Antibody variants against a Clostridium XkdX family protein

Our target is an XkdX family protein from Clostridium: MTKILENLINNKYYSTKEEVEQKLNVFFAFNVLTQEEYTKLMQLVEEKYKESVVEDNKQEEATA

Our starting antibody Fv, numbered sequentially along each chain, is: VH: QVQLVQSGAEVKKPGASVKVSCKAFGYLFKFDFIHWVRQAPGQGLEWVGWIIRRNANTRYAQKFQGRVTMTRDTSISTAYMELSRLRSDDTAVYYCARTTWGDEDDSVSWGQGTMVTVSS VL: DIQMTQSPSSVSASVGDRVTIACQASQYIDYYVNWYQQRPGKAPQLLIYKATNLDSGVPSRFSGSGSGTDFTLTINSLQPEDFATYYCQQNGYTPNTFGGGTKLEIK

Here is the predicted structure of the unmutated complex.
Amino acid sequence: MTKILENLINNKYYSTKEEVEQKLNVFFAFNVLTQEEYTKLMQLVEEKYKESVVEDNKQEEATA
Amino acid sequence: QVQLVQSGAEVKKPGASVKVSCKAFGYLFKFDFIHWVRQAPGQGLEWVGWIIRRNANTRYAQKFQGRVTMTRDTSISTAYMELSRLRSDDTAVYYCARTTWGDEDDSVSWGQGTMVTVSS
Amino acid sequence: DIQMTQSPSSVSASVGDRVTIACQASQYIDYYVNWYQQRPGKAPQLLIYKATNLDSGVPSRFSGSGSGTDFTLTINSLQPEDFATYYCQQNGYTPNTFGGGTKLEIK
Repeated sequence: MTKILENLINNKYYSTKEEVEQKLNVFFAFNVLTQEEYTKLMQLVEEKYKESVVEDNKQEEATA
Repeated sequence: QVQLVQSGAEVKKPGASVKVSCKAFGYLFKFDFIHWVRQAPGQGLEWVGWIIRRNANTRYAQKFQGRVTMTRDTSISTAYMELSRLRSDDTAVYYCARTTWGDEDDSVSWGQGTMVTVSS
Repeated sequence: DIQMTQSPSSVSASVGDRVTIACQASQYIDYYVNWYQQRPGKAPQLLIYKATNLDSGVPSRFSGSGSGTDFTLTINSLQPEDFATYYCQQNGYTPNTFGGGTKLEIK
């Protein structure tokens, strides 16, 4: 399952980011995807369906 | 590297609600899970649920469904858990914990815990 | 829900002993098991993730093994600081259930 979704994302089979995110959310909701699989596929979606980078790439506050 | 600091102890009467906060200090990834886990006095750990920081999606353990609401405010790096219709058996320490799924390693950081006492 | 059956519930041991703690999942969970140490009055701390990987800073006397449904935490050559309660947790699926815990006491 994960390899199939990975291939679909890499080739932009789904026309919009929202479409692929909705599919991943459904698979995750039904435990078809593990928490790790969901996280890695969502990170891949962010990478392949690049949107405005300024807002999404802002890092949260760091304490050091 | 991440520190989680929780709000202070709460004493509540049955039927009330409580809202516990969990503020993160340090670097956070977009898809961090913020979990809530409770521990009644002398008992083991019980998973309550999680919220995903990026999109606010939540999952709750079935026994808490309908009584718990998890939210977050990304502008102040804070997650919240609200538990309503409190009962005496909700008396516990409530922990927040952050999990990150990395390519090299995974990480889990815990808050210090918040004691919630429910008594008449 | 996936049940995590942890055994024993308590164990008494001496400094220098080797202790093994078991955790069994009610269904296949691959390697999605974490092990935690909790000292009295403190939050839990991660020891092992994905069944076998030591968290940063965890002494090498700790090790984890198993996959599928049967998992173990082993502590070689117990030290005084190792007397605590230990929990397994599955974290592949929701809810992320914990084992019942194992209290490790000094003999």

Every structure and outcome here is computed, and none is measured.

We begin with heavy W101N, light Y32N and light T94Q, for which the model expects improved binding. The pose shifts, and both new asparagines only graze target Glu36, where the rings had packed. Light Gln94, however, reaches target Phe28 and hydrogen-bonds to Asn31 and Gln35, which may compensate. This becomes the best design so far.

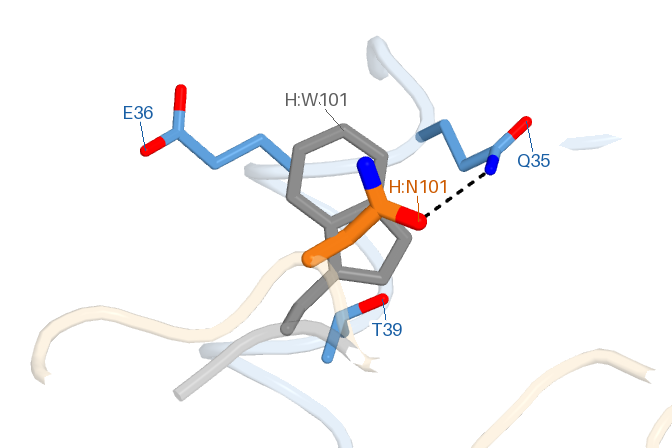
Heavy W101N, old side chain gray and new orange, with target Gln35, Glu36 and Thr39 in blue. In every panel, a dashed line is a polar contact in that particular model; only those that persist from model to model count as bonds in the text.

Binding-wise, the variant adding heavy R53K and light Y93W is predicted to be impaired. Light Trp93 keeps the tyrosine's contacts with target Asn31 and Thr34 and adds Leu33, while heavy Lys53 makes little contact. But the pose moves, taking heavy Phe31 off target Tyr38 and Thr39, a possible cost. We keep neither mutation.

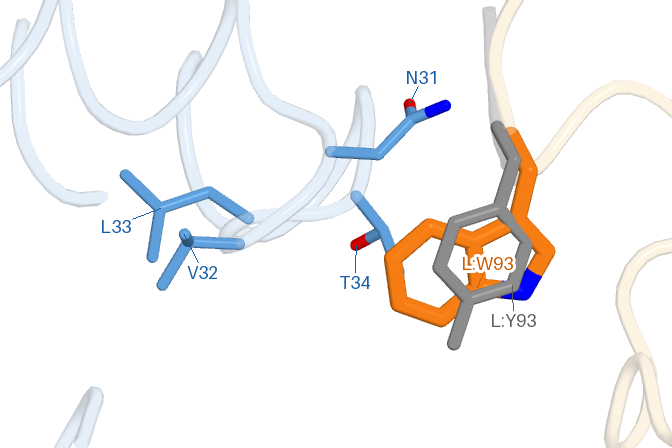
Light Y93W with target Asn31, Leu33 and Thr34.

Comparing heavy W50K plus R54N with the best design so far, the computed outcome is strongly negative for binding. No reliable complex emerges. In CDR-H2, Trp50 had rested on target Phe28, and Arg54 had formed salt bridges with target Glu46 and Glu60. Losing aromatic packing, charge pairing or both could be responsible.

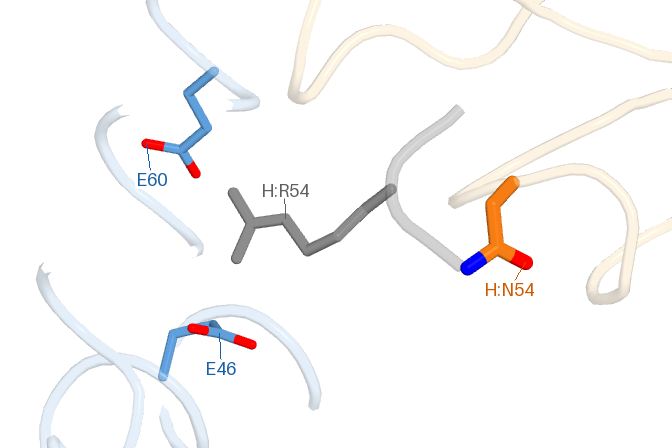
Heavy R54N, overlaid on the earlier pose, with target Glu46 and Glu60.

If we instead introduce heavy R59Y, light G92L and light Y93S, the predicted verdict is severe impairment. Light Leu92 touches target Thr34 but lacks glycine's backbone hydrogen bond to target Gln35. Light Ser93 gives up target Thr34, and heavy Tyr59 loses arginine's bond to target Ala29. Perhaps CDR-L3 needs a backbone shape that glycine adopts most easily.

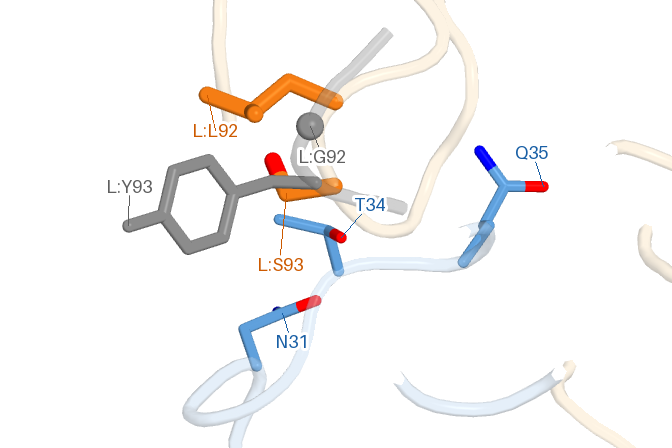
Light G92L and Y93S with target Asn31, Thr34 and Gln35.

As for heavy F31Q, heavy N101D and light Y31I, predicted binding suffers greatly, and the antibody's placement is uncertain. Heavy Phe31 had covered target Tyr38, Thr39, Met42 and Gln43, a patch that polar glutamine may suit poorly. Isoleucine also lacks the hydroxyl of light Tyr31, which had hydrogen-bonded to target Glu36.

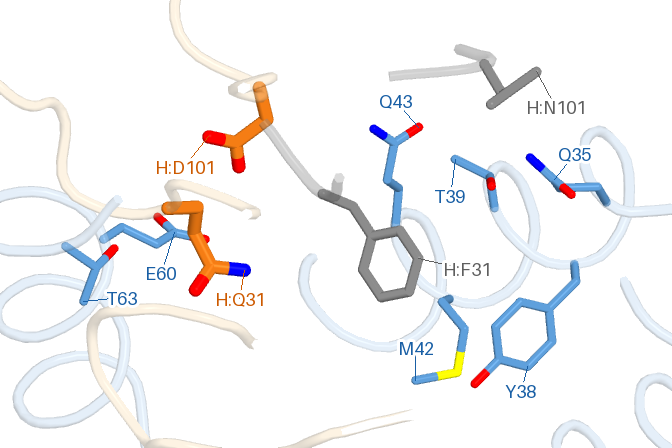
Heavy N101D and F31Q, overlaid on the earlier pose, with target Tyr38, Thr39, Met42 and Gln43.

Here we examine heavy R53K with light N96L. Modelled binding is sharply diminished, with no dependable pose. Heavy Arg53 had no consistent partner and light Asn96 only brushed target Gln35, so the contacts do not explain this loss.

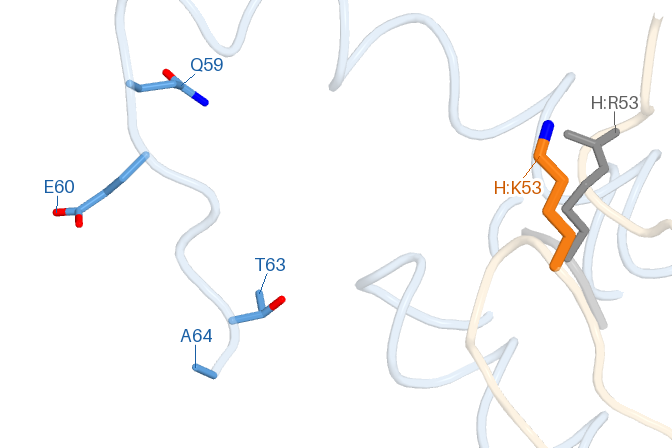
Heavy R53K with target Gln59, Glu60 and Thr63.

Given light G92A, Y93T and Q94L, the model expects much weaker binding and cannot settle on a complex. This CDR-L3 stretch had packed against target Phe28, Asn31 and Thr34 and hydrogen-bonded to Asn31 and Gln35. Removing its glycine, ring and amide together plausibly undoes that fit.

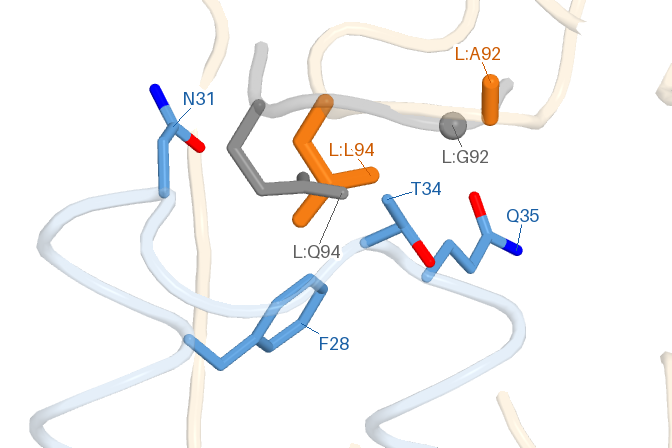
Light Q94L and G92A with target Phe28, Asn31, Thr34 and Gln35.

In binding terms, the heavy R54Y and N101W variant is predicted to be improved. As the pose shifts, heavy Tyr54 trades arginine's salt bridges for a hydrogen bond to target Glu21 and packing against Glu21 and Met42. Heavy Lys30 takes over the bridge to target Glu46. In CDR-H3, Trp101 covers target Gln35, Glu36 and Thr39, where asparagine made scant contact. Broad rings seem to suit these helical surfaces, and we carry both forward.

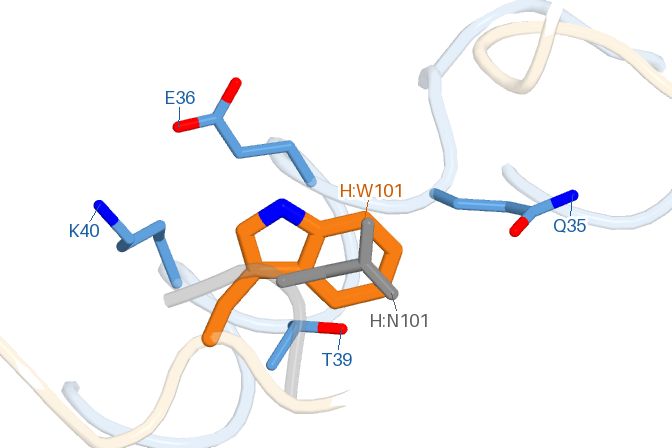
Heavy N101W with target Gln35, Glu36, Thr39 and Lys40.

Against that design, heavy F31H, F33S and G102A compute as strongly negative for binding, leaving the pose unresolved. In CDR-H1, Phe31 had contacted target Met42, Gln43 and Glu46, and heavy Phe33 had met target Phe28 and Tyr38. More polar replacements probably sacrifice that packing, though heavy Ala102 might also constrain CDR-H3.

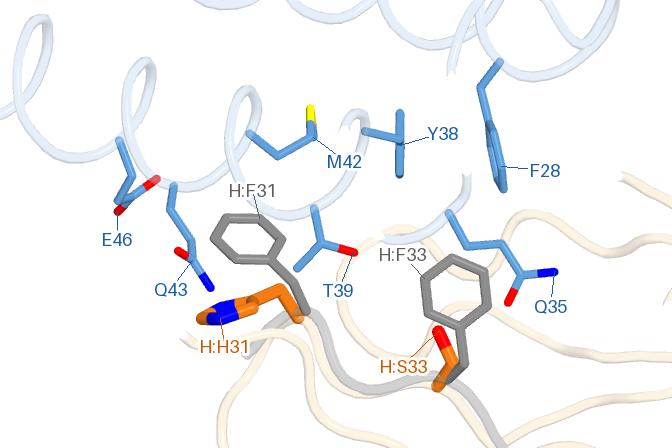
Heavy F31H and F33S, overlaid on the earlier pose, with target Phe28, Tyr38, Met42 and Gln43.

If heavy F29Q and N57R go in, the forecast is a large impairment, without a trustworthy structure. Heavy Phe29 had leaned on target Gln43, while heavy Asn57 just reached target Asn25. The lost ring could matter, or the long, charged arginine may fit poorly.

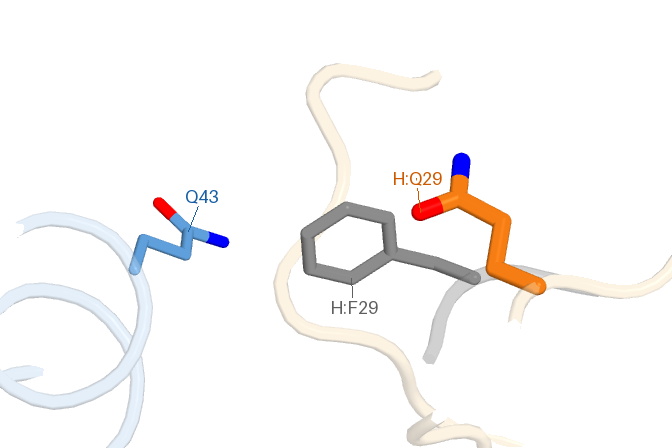
Heavy F29Q, overlaid on the earlier pose, with target Gln43.

Turning to heavy F33Y with light N96D, predicted binding suffers. Heavy Tyr33 hydrogen-bonds to target Thr39 and the Gln35 backbone, but surrenders phenylalanine's packing against target Phe28 and Tyr38. Light Asp96 preserves asparagine's bond to target Gln35. The added hydroxyl may be costly to bury, even with partners available.

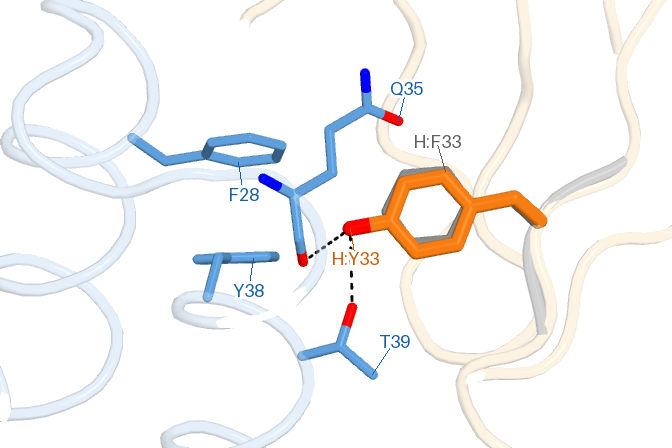
Heavy F33Y, with the old binder overlaid on the new pose, near target Phe28, Gln35, Tyr38 and Thr39.

Now we examine heavy Y54F, light Q94R and light N96R. Computed binding is greatly diminished, and no clear arrangement results. Phenylalanine lacks the hydroxyl of heavy Tyr54, which had bonded to target Glu21. The two arginines may crowd the site where light Gln94 and Asn96 had bonded to target Phe28, Asn31 and Gln35.

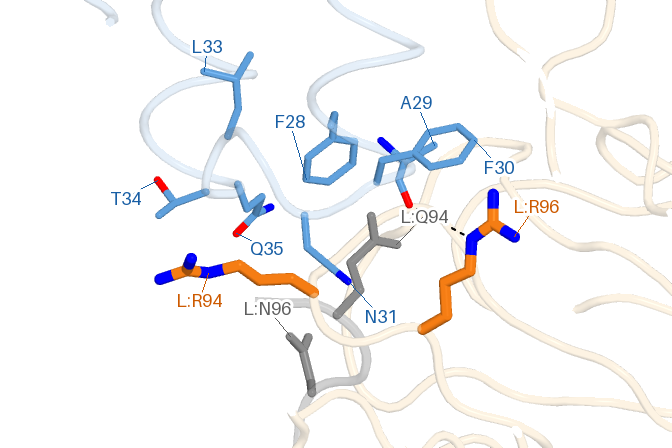
Light Q94R and N96R with target Phe28, Asn31 and Gln35.

Given light Q94T and N96D, the model expects improved binding. Light Thr94 exchanges glutamine's contacts with target Phe28 for a hydrogen bond to target Gln35, which light residue 96 still holds too. Heavy Arg59 now bonds to the target Phe28 backbone and packs against Ala29, although heavy Phe33 leaves target Tyr38. Short polar partners appear to suit the amide of target Gln35. Both mutations join the best design so far.

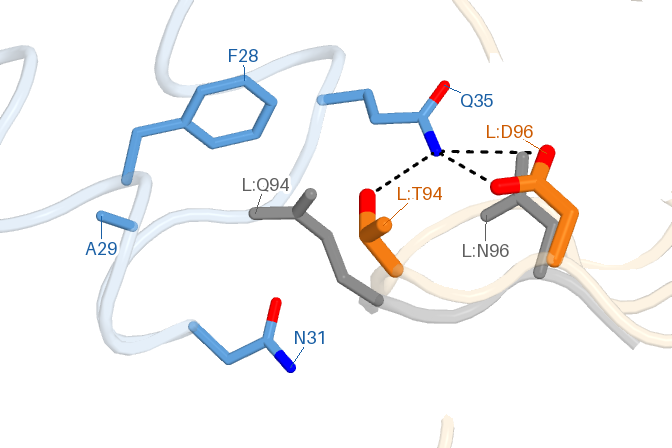
Light Q94T and N96D with target Phe28, Ala29, Asn31 and Gln35.

Binding-wise, the heavy F31Y and R59Y variant is predicted to be about unchanged. Heavy Tyr31 retains packing against target Met42 and Gln43 and adds a bond to the Met42 backbone. Heavy Tyr59 loses arginine's hold on target Phe28 and Ala29. Gain and loss may cancel, and we adopt neither.

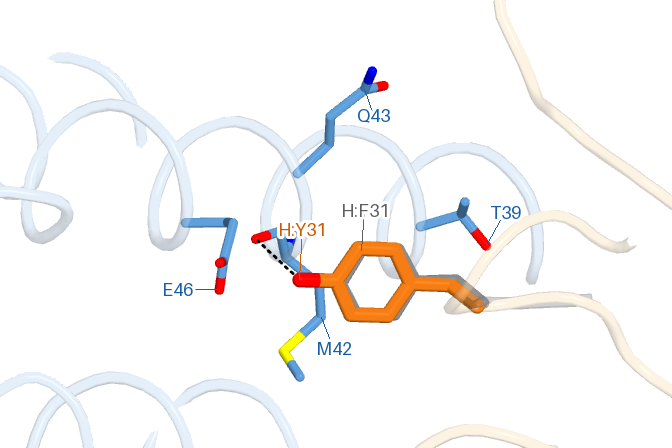
Heavy F31Y with target Met42 and Gln43.

Comparing heavy F29S plus W101Y with the best design so far, computed binding is essentially flat. Heavy Ser29 drops the contact with target Gln43. Heavy Tyr101 covers the same residues as tryptophan, its backbone bond moving from target Lys40 to Gln43. Another aromatic apparently serves here, but the pair is not retained.

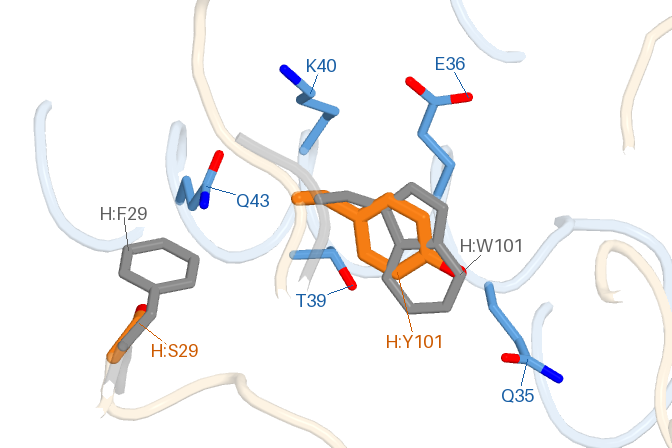
Heavy W101Y and F29S with target Gln35, Glu36, Thr39, Lys40 and Gln43.

If light G92H and T94L are introduced, the predicted verdict is severe impairment. Both positions lose their hydrogen bonds to target Gln35, and heavy Arg59 loses its bond to target Phe28. Light His92 gains packing against target Thr34, seemingly a poor substitute for that polar network.

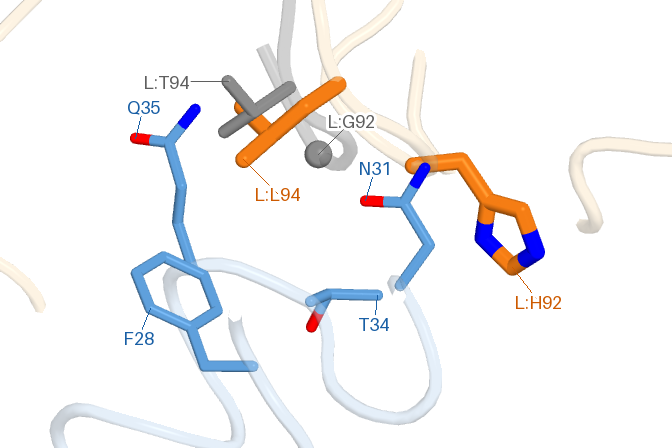
Light T94L and G92H with target Phe28, Thr34 and Gln35.

On the matter of heavy F31S and I52L, modelled binding suffers greatly. Heavy Ser31 meets target Thr39 instead of Met42 and Gln43. Heavy Leu52 still contacts target Tyr38, but heavy Asn55 and Arg59 lose their hydrogen bonds. The missing ring or the altered branching may unsettle neighboring residues.

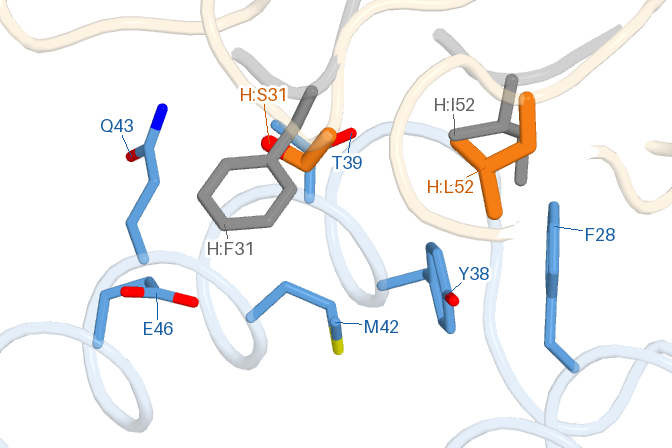
Heavy F31S and I52L with target Tyr38, Thr39, Met42 and Gln43.

Here we consider heavy F31W with F33R. Expected binding is much diminished, and the model finds no convincing placement. Tryptophan may be too bulky where heavy Phe31 met target Met42 and Gln43, while arginine brings a charge where heavy Phe33 lay against target Phe28 and Gln35.

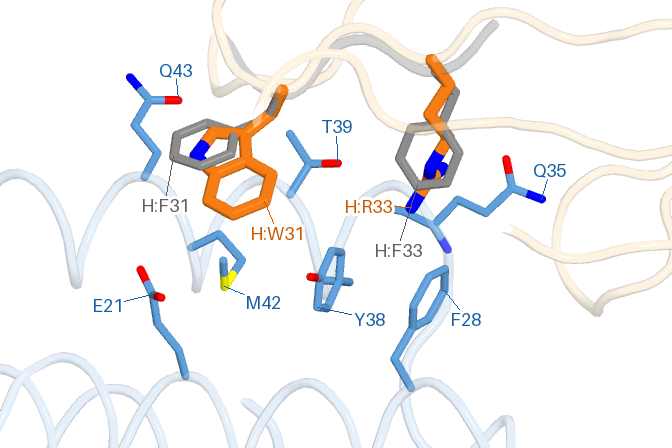
Heavy F31W and F33R, overlaid on the earlier pose, with target Phe28, Gln35, Met42 and Gln43.

The best design overall differs from the start by heavy R54Y, light Y32N and light N96D, and is predicted to bind far better: VH: QVQLVQSGAEVKKPGASVKVSCKAFGYLFKFDFIHWVRQAPGQGLEWVGWIIRYNANTRYAQKFQGRVTMTRDTSISTAYMELSRLRSDDTAVYYCARTTWGDEDDSVSWGQGTMVTVSS VL: DIQMTQSPSSVSASVGDRVTIACQASQYIDYNVNWYQQRPGKAPQLLIYKATNLDSGVPSRFSGSGSGTDFTLTINSLQPEDFATYYCQQNGYTPDTFGGGTKLEIK

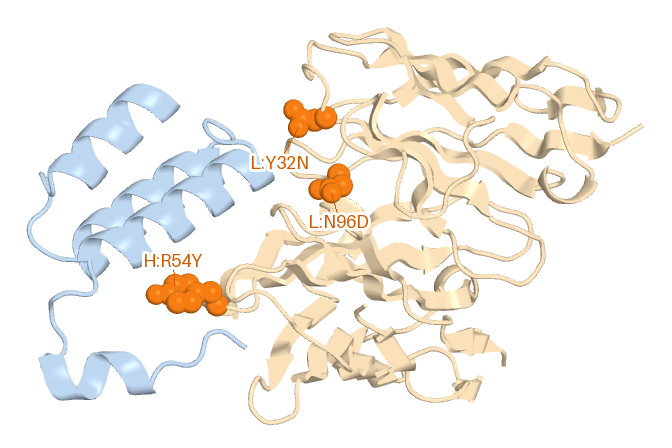
The final complex, target pale blue and binder pale orange, with side chains that differ from the start as orange spheres.

So what does this target want? Because mutations come in groups, preferences at single positions remain inferences. The predictions favor a compact hydrogen-bonding site for target Gln35, built from the backbone of light Gly92 and the short polar light Thr94 and Asp96, with light Tyr93 against target Asn31 and Thr34.

They also favor hydrophobic, mostly aromatic, cover for the helices: phenylalanine or tyrosine at heavy 31 against target Met42 and Gln43, heavy Phe33 and Trp50 against target Phe28, heavy Ile52 against target Tyr38, heavy Tyr54 against target Glu21 and Met42, and tryptophan or tyrosine at heavy 101 across target Gln35, Glu36 and Thr39. Heavy Lys30 and light Lys50 supply positive partners for target Glu46 and Glu36, respectively.

The predictions disfavor designs that replace light Gly92, put leucine or arginine at light 94 or 96, or exchange the rings at heavy 31, 33 and 50 for small, polar or charged side chains.